Interviewer: The target is formyltetrahydrofolate deformylase from Gammaproteobacteria: MHSLQRKVLRTICPDQKGLIARITNICYKHELNIVQNNEFVDHRTGRFFMRTELEGIFNDVTLLADLDSALPEGSVRELNPAGVAASSFWSPKKRIVWAIC

The starting nanobody, numbered sequentially along its chain, is: EVQLVESGGGLVQAGGSLRLSCAASGFTFSIYNMDWYRQAPGKQRVVVASISKNGYPAYSNSVKGRFTISRDNAKNTVYLQMNSLKPEDTAVYYCAARLLTLGEPPVYYWGQGTQVTVSS

The predicted pose of the binder on its target:
């Protein structure tokens, strides 16, 4: 398969050091180009949120497994084609952050 | 000294089941993500299933619901339970080990493969 795709990776984790570096390093090792990247921390819950728009040739299966192995327990991630709305588990209040970013 | 040895392949009729095993040695199995790939004649090698070091499984759409990946870190072994087999599942199945850590080059090991043939 040789077609380029555009997908958005959404990640929620317990906040800790090095999350951006871990996520972006995995994307790099999968030879994916980061088109846009935005993140914030919700201080009420201590959770880190990141939206990474990616372009390239995707192996979703190995990408999701690698992200699981690199992120703390309790992390969740969602990978969707670009332009697809995030699933309902992403808080409406976090929608404001996604819009700014 | 790094070895991934697949076993459990063979000839089976459509609708049947097989269980593949991949025995690993020469590296710290528990920190690697493990994959099953397959390659049909004349086709590119494609991923079938992956399981993270934490036990998180992921599957290609073509096998989701029929195949189950699992691992036993005490035995340094990854398994692929293949149910409801179709002739389209005929391929050489390869075990792979991946380690992607911050600040290090990727580490990637492959087994030699085991043939699965599904007759109609």
């Amino acid at each position: 398969m040789h077609s380029l795709q555009r997908k958005v990776l959404r990640t929620i984790c317990p906040d800790q050091k090095g999350l951006i570096a871990r996520i972006t390093n995995i994307c790099y090792k999968h030879e994916l180009n980061i088109v846009q990247n935005n993140e914030f921390v919700d201080h009420r819950t201590g959770r880190f949120f990141m939206r990474t728009e990616l372009e390239g040739i995707f192996n979703d299966v190995t990408l999701l497994a690698d992200l699981d192995s690199a992120l703390p327990e309790g992390s969740v991630r969602e990978l969707n084609p670009a332009g697809v709305a995030a699933s309902s588990f992403w808080s409406p209040k976090k929608r404001i952050v996604w819009a700014i970013c | 000294e790094v070895q991934l040895v697949e076993s459990g392949g063979g000839l089976v009729q459509a609708g049947g089941s097989l269980r593949l095993s991949c025995a690993a040695s020469g590296f710290t199995f528990s920190i690697y993500n493990m994959d099953w790939y397959r390659q049909a004649p004349g086709k590119q090698r494609v991923v079938v299933a992956s399981i993270s070091k934490n036990g998180y499984p992921a599957y290609s759409n073509s096998v989701k619901g029929r195949f189950t990946i699992s691992r036993d870190n005490a035995k340094n072994t990854v398994y692929l339970q293949m149910n409801s087999l179709k002739p389209e599942d005929t391929a050489v199945y390869y075990c792979a080990a991946r380690l992607l850590t911050l600040g290090e080059p990727p580490v990637y090991y492959w087994g030699q493969g085991t043939q699965v043939t599904v007759s109609s």

Designer: Every structure and every verdict on binding here comes from computation rather than measurement.

Interviewer: What does N33W, in the binder's CDR1, do?

Designer: It is predicted to diminish binding sharply. N33 hydrogen-bonds to the target's D66 and S69, whereas the tryptophan mutant has no reliable docked position. The large ring may simply not fit. The starting nanobody remains the parent sequence.

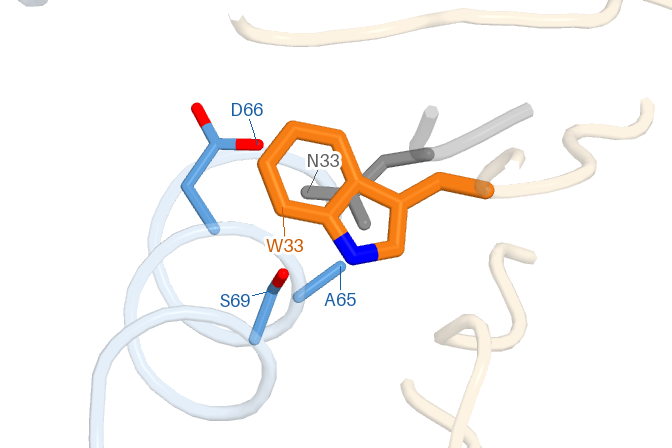
N33W near target A65, D66 and S69, with the old side chain gray, the new one orange and target residues blue. Here and below, any dashes link polar atoms that lie close in one sampled model; some don't hold up in repeat predictions, and the text doesn't count them.

Interviewer: And L100F, in CDR3?

Designer: Predicted binding is essentially unchanged, so leucine stays. It rests against target K29 and D66, and phenylalanine also reaches I26 and H30. Elsewhere, binder Q44 gains a hydrogen bond to target H2, while binder Y37 loses one to target N59. The ring apparently has room, but touching more residues brings no net benefit.

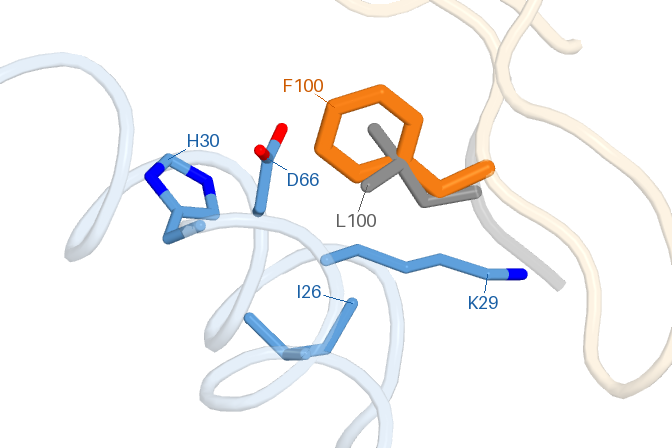
L100F with target I26, K29, H30 and D66.

Interviewer: How does S52R, in CDR2, fare?

Designer: It ranks far lower. The serine lies against target A65 and D68 and hydrogen-bonds to D68. Arginine could in principle pair with that aspartate, yet no convincing complex emerges, perhaps because it is too long for the space.

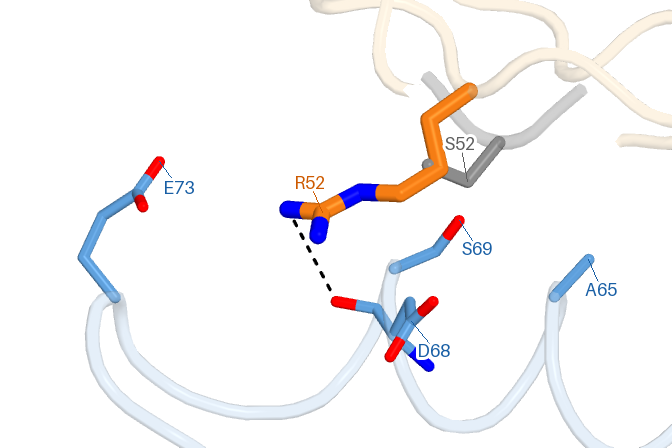
S52R with target A65, D68, S69 and E73.

Interviewer: What about N54S, in the same loop?

Designer: Predicted binding is reduced. Asparagine hydrogen-bonds to the backbone of target D68, while serine only grazes that residue, probably lacking the reach. A bond from binder Q44 to target H2 appears without making up the difference.

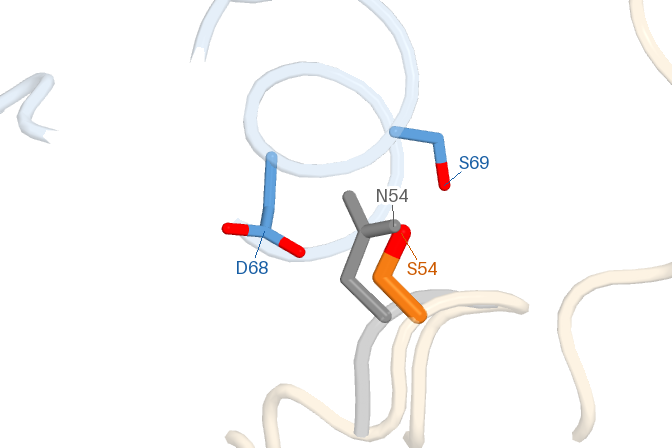
N54S beside target D68 and S69.

Interviewer: What happens with S50E, also in CDR2?

Designer: It is predicted to be severely damaging. S50 sits against target V61 and T62, and with glutamate the binder cannot be placed with confidence. A longer, charged side chain would plausibly be crowded and cut off from water there.

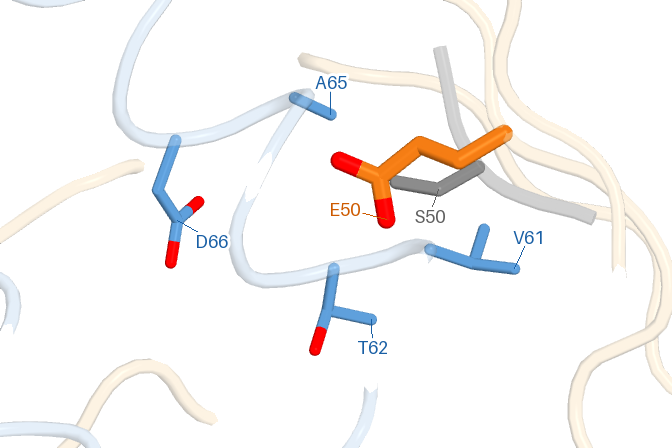
S50E with target V61, T62, A65 and D66.

Interviewer: Back at binder position 54, what does N54I do?

Designer: Predicted binding is greatly reduced. Asparagine's hydrogen bond to the target's D68 backbone is one that isoleucine's side chain cannot make, and the mutant has no dependable bound arrangement. Taken with the serine mutant, this suggests that the position needs both polarity and reach.

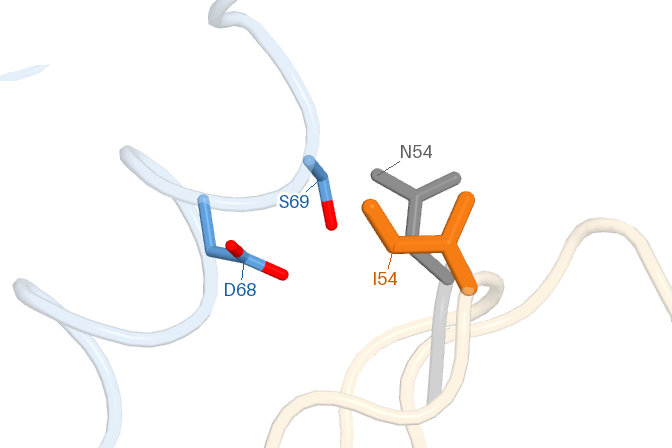
N54I beside target D68 and S69.

Interviewer: And D35T, in CDR1?

Designer: It is predicted to be tolerated, with no gain, so D35 remains. Either side chain only brushes target T62, which may explain why removing the charge matters little. Binder V47 picks up contact with target T62, and binder Y37 loses its bond to target N59.

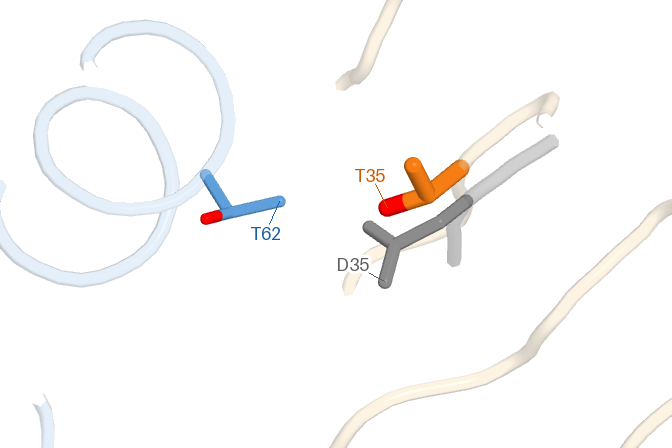
D35T near target T62.

Interviewer: How does N33R, also in CDR1, compare with the parent sequence?

Designer: It ranks far lower. The asparagine's bonds to target D66 and S69 give way to a complex with no trustworthy placement. Despite the acidic residue nearby, arginine is probably too large, like tryptophan. A complementary charge is of little use if the side chain carrying it cannot fit.

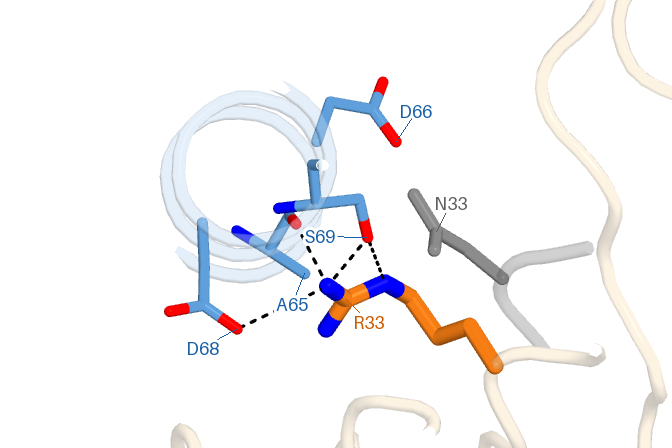
N33R with target A65, D66, D68 and S69.

Interviewer: What comes of L102N, in CDR3?

Designer: It ranks about level with the parent sequence and is not kept. Leucine leans on target N25, whereas asparagine only skims N25 and K29, and binder L100 loses its packing against target K29 too. The leucine's contact at position 102 seems to contribute little.

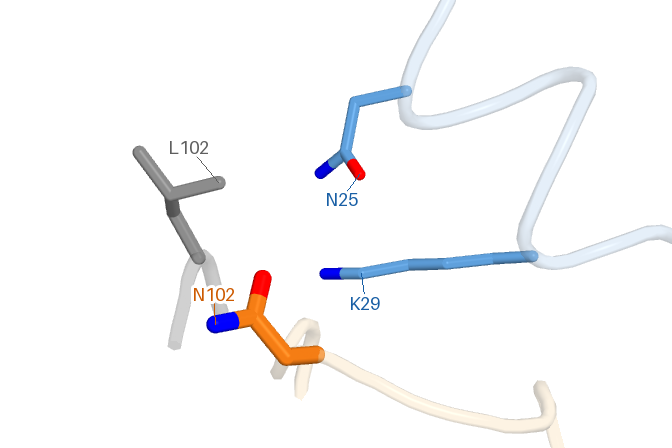
L102N with target N25 and K29, the old binder superimposed on the new pose.

Interviewer: How about Y59W, in CDR2?

Designer: Predicted binding is about the same, and tyrosine stays. Both rings hardly reach target V61, so the extra aromatic surface probably goes unused. The bond from binder Q44 to target H2 appears again without evident benefit.

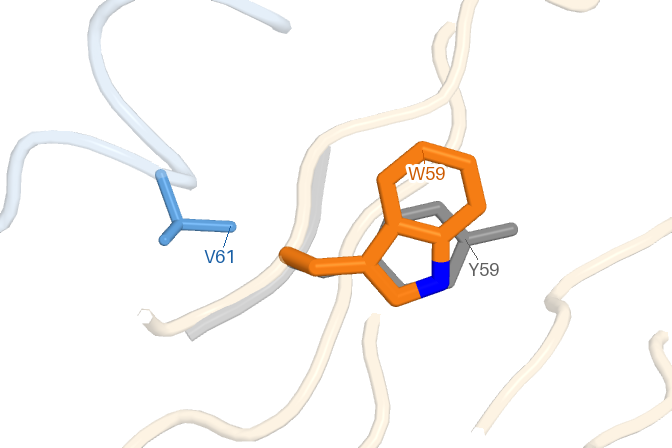
Y59W near target V61.

Interviewer: What does N33V do in CDR1?

Designer: It is predicted to boost binding greatly, and this mutant becomes the parent sequence. Valine gives up the hydrogen bonds to target D66 and S69 and settles against A65, on the same helix. Binder K53 gains a backbone hydrogen bond with target S69 and binder V47 meets target T62, while binder Y37 and V47 let go of target N59.

Given the tryptophan and arginine results, I infer that size matters here, and that a compact nonpolar group suits the alanine's methyl. Polar groups must shed water to bond across an interface, so asparagine's hydrogen bonds may have been worth less than they appeared.

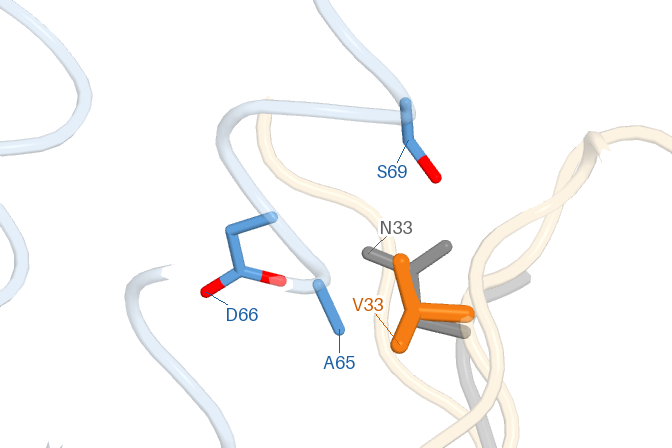
N33V with target A65, D66 and S69.

Interviewer: On that parent sequence, what is the effect of A58V, in CDR2?

Designer: Predicted binding is improved, and the mutation is carried forward. Alanine touches only target V61, whereas valine spans V61, L64 and A65. These form a nonpolar patch on one face of the helix, which the added methyl groups probably cover more fully. There are losses elsewhere: binder S52 no longer rests on target A65, binder Y56 leaves target L64, and binder K53 loses a hydrogen bond to the backbone of target S69.

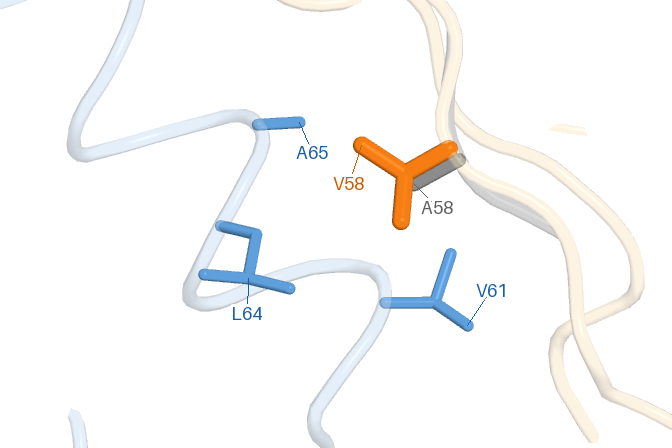
A58V with target V61, L64 and A65.

Interviewer: With N33V+A58V in place, what about T101E, in CDR3?

Designer: It is predicted to be advantageous and joins the parent sequence. Both threonine and glutamate hydrogen-bond to target K29 through their backbone, so the direct contact does not explain the gain. Nearby, binder L100 adds a backbone hydrogen bond to target N25, and binder L102 reaches target A21. The loop may sit better, and the negative charge may be attracted to the lysine, though no salt bridge is modelled.

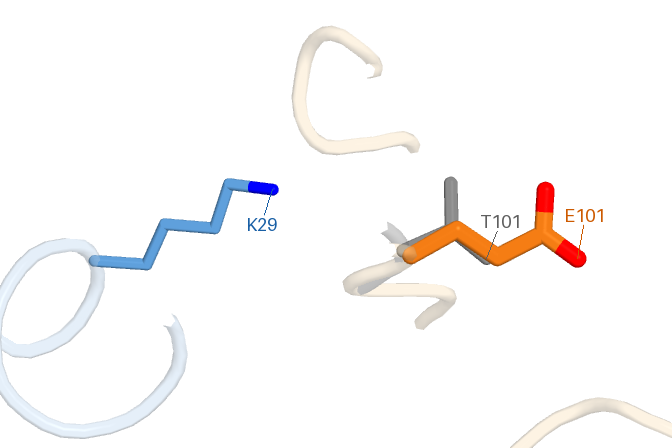
T101E beside target K29.

Interviewer: How does S52D, in CDR2, turn out?

Designer: A large drop in binding is predicted, so serine stays. In the parent sequence it hydrogen-bonds to target D68 and lies against D68 and S69. With aspartate, no credible complex forms in the prediction. The mutation would replace a hydrogen-bond donor with a negative charge facing another, so repulsion is a likely cause.

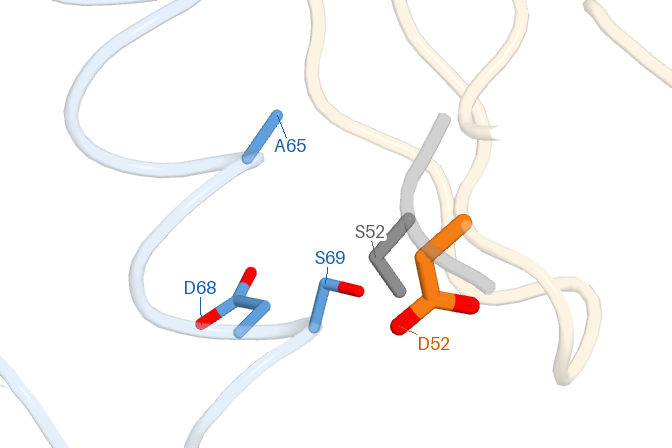
S52D with target A65, D68 and S69.

Interviewer: And S50W, in the same loop?

Designer: This mutant ranks far lower. By now S50 makes only glancing contact with target V61, T62 and A65, which might look like a gap to fill, but tryptophan leaves the binder's position uncertain. As with glutamate, the space is probably too narrow. Light contact need not mean spare room.

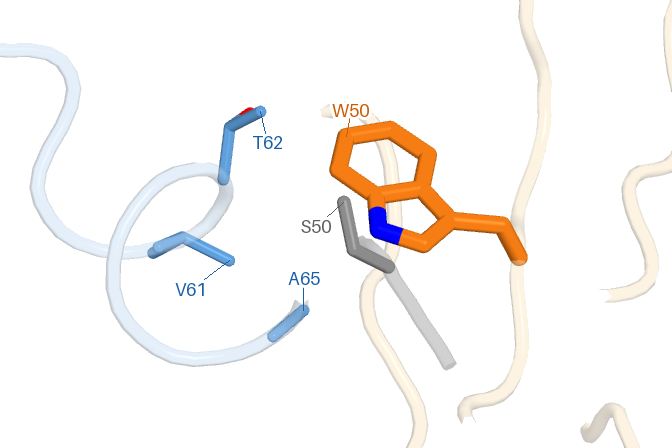
S50W with target V61, T62 and A65.

Interviewer: What does P106I do in CDR3?

Designer: It is predicted to diminish binding, and proline is retained. Both residues rest against target K29, but in the mutant binder L102 loses its contact with target A21. Proline's ring restricts the backbone, so it may help hold the loop in a shape that isoleucine supports less well.

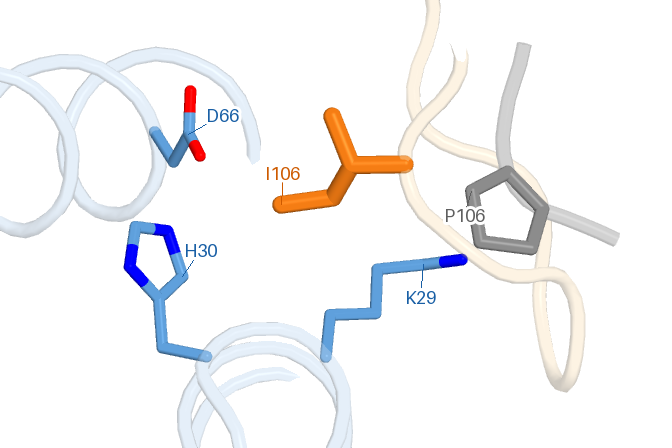
P106I with target K29, H30 and D66.

Interviewer: What happens with S52H, in CDR2?

Designer: It is predicted to be highly damaging. Serine has its hydrogen bond to target D68 and its close fit against D68 and S69, while the histidine mutant cannot be docked reliably. Histidine can donate a hydrogen bond, but its ring is probably too bulky. Together with arginine and aspartate, it points to a need for a small, uncharged donor.

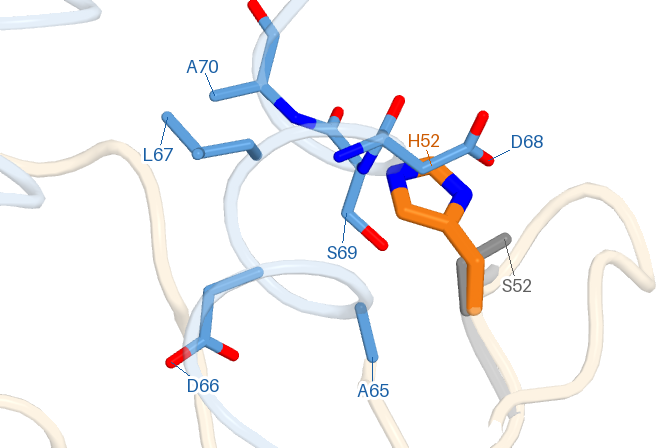
S52H with target A65, D66, L67, D68, S69 and A70, the mutant superimposed on the parent's pose.

Interviewer: Which design ranks highest overall?

Designer: N33V+A58V+T101E ranks far higher than the starting nanobody, and its interface is predicted with confidence. Its sequence is: EVQLVESGGGLVQAGGSLRLSCAASGFTFSIYVMDWYRQAPGKQRVVVASISKNGYPVYSNSVKGRFTISRDNAKNTVYLQMNSLKPEDTAVYYCAARLLELGEPPVYYWGQGTQVTVSS

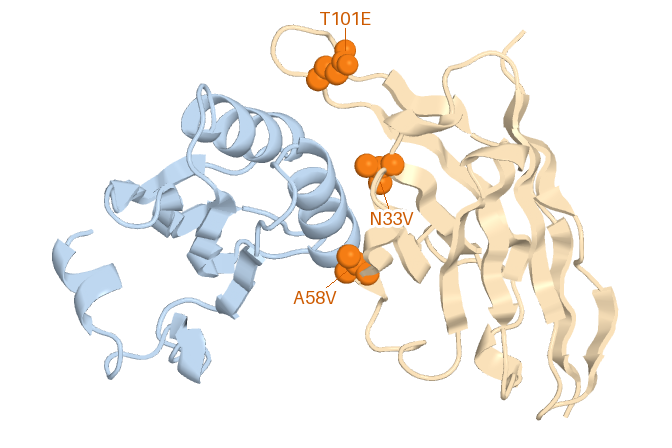
The final complex, with the target pale blue, the binder pale orange and the side chains of N33V+A58V+T101E as orange spheres.

Interviewer: So what does this target want from a binder?

Designer: The predictions favor compact nonpolar side chains against the helical face that carries target V61, L64 and A65. Valines at binder positions 33 and 58 supply them, with position 33 giving the largest gain, and framework V47 adds contact with target V61 and T62.

Beside that patch, they favor polar groups of well-matched length. Binder S52 and N54 hydrogen-bond to target D68, and every replacement tried at either position ranks lower. Binder K53 makes a backbone bond to target S69, and binder R98 forms a salt bridge with target D66, though neither is tested by mutation.

Around target N25 and K29, CDR3 contributes backbone hydrogen bonds and packing. The predictions prefer glutamate to threonine at binder position 101 and proline to isoleucine at 106. The mutations tried at binder positions 35, 59, 100 and 102 make little difference.

What they disfavor most is long or bulky side chains at binder positions 33, 50 and 52, even when the charge looks complementary, along with an acid at 52 and a nonpolar replacement for the asparagine at 54.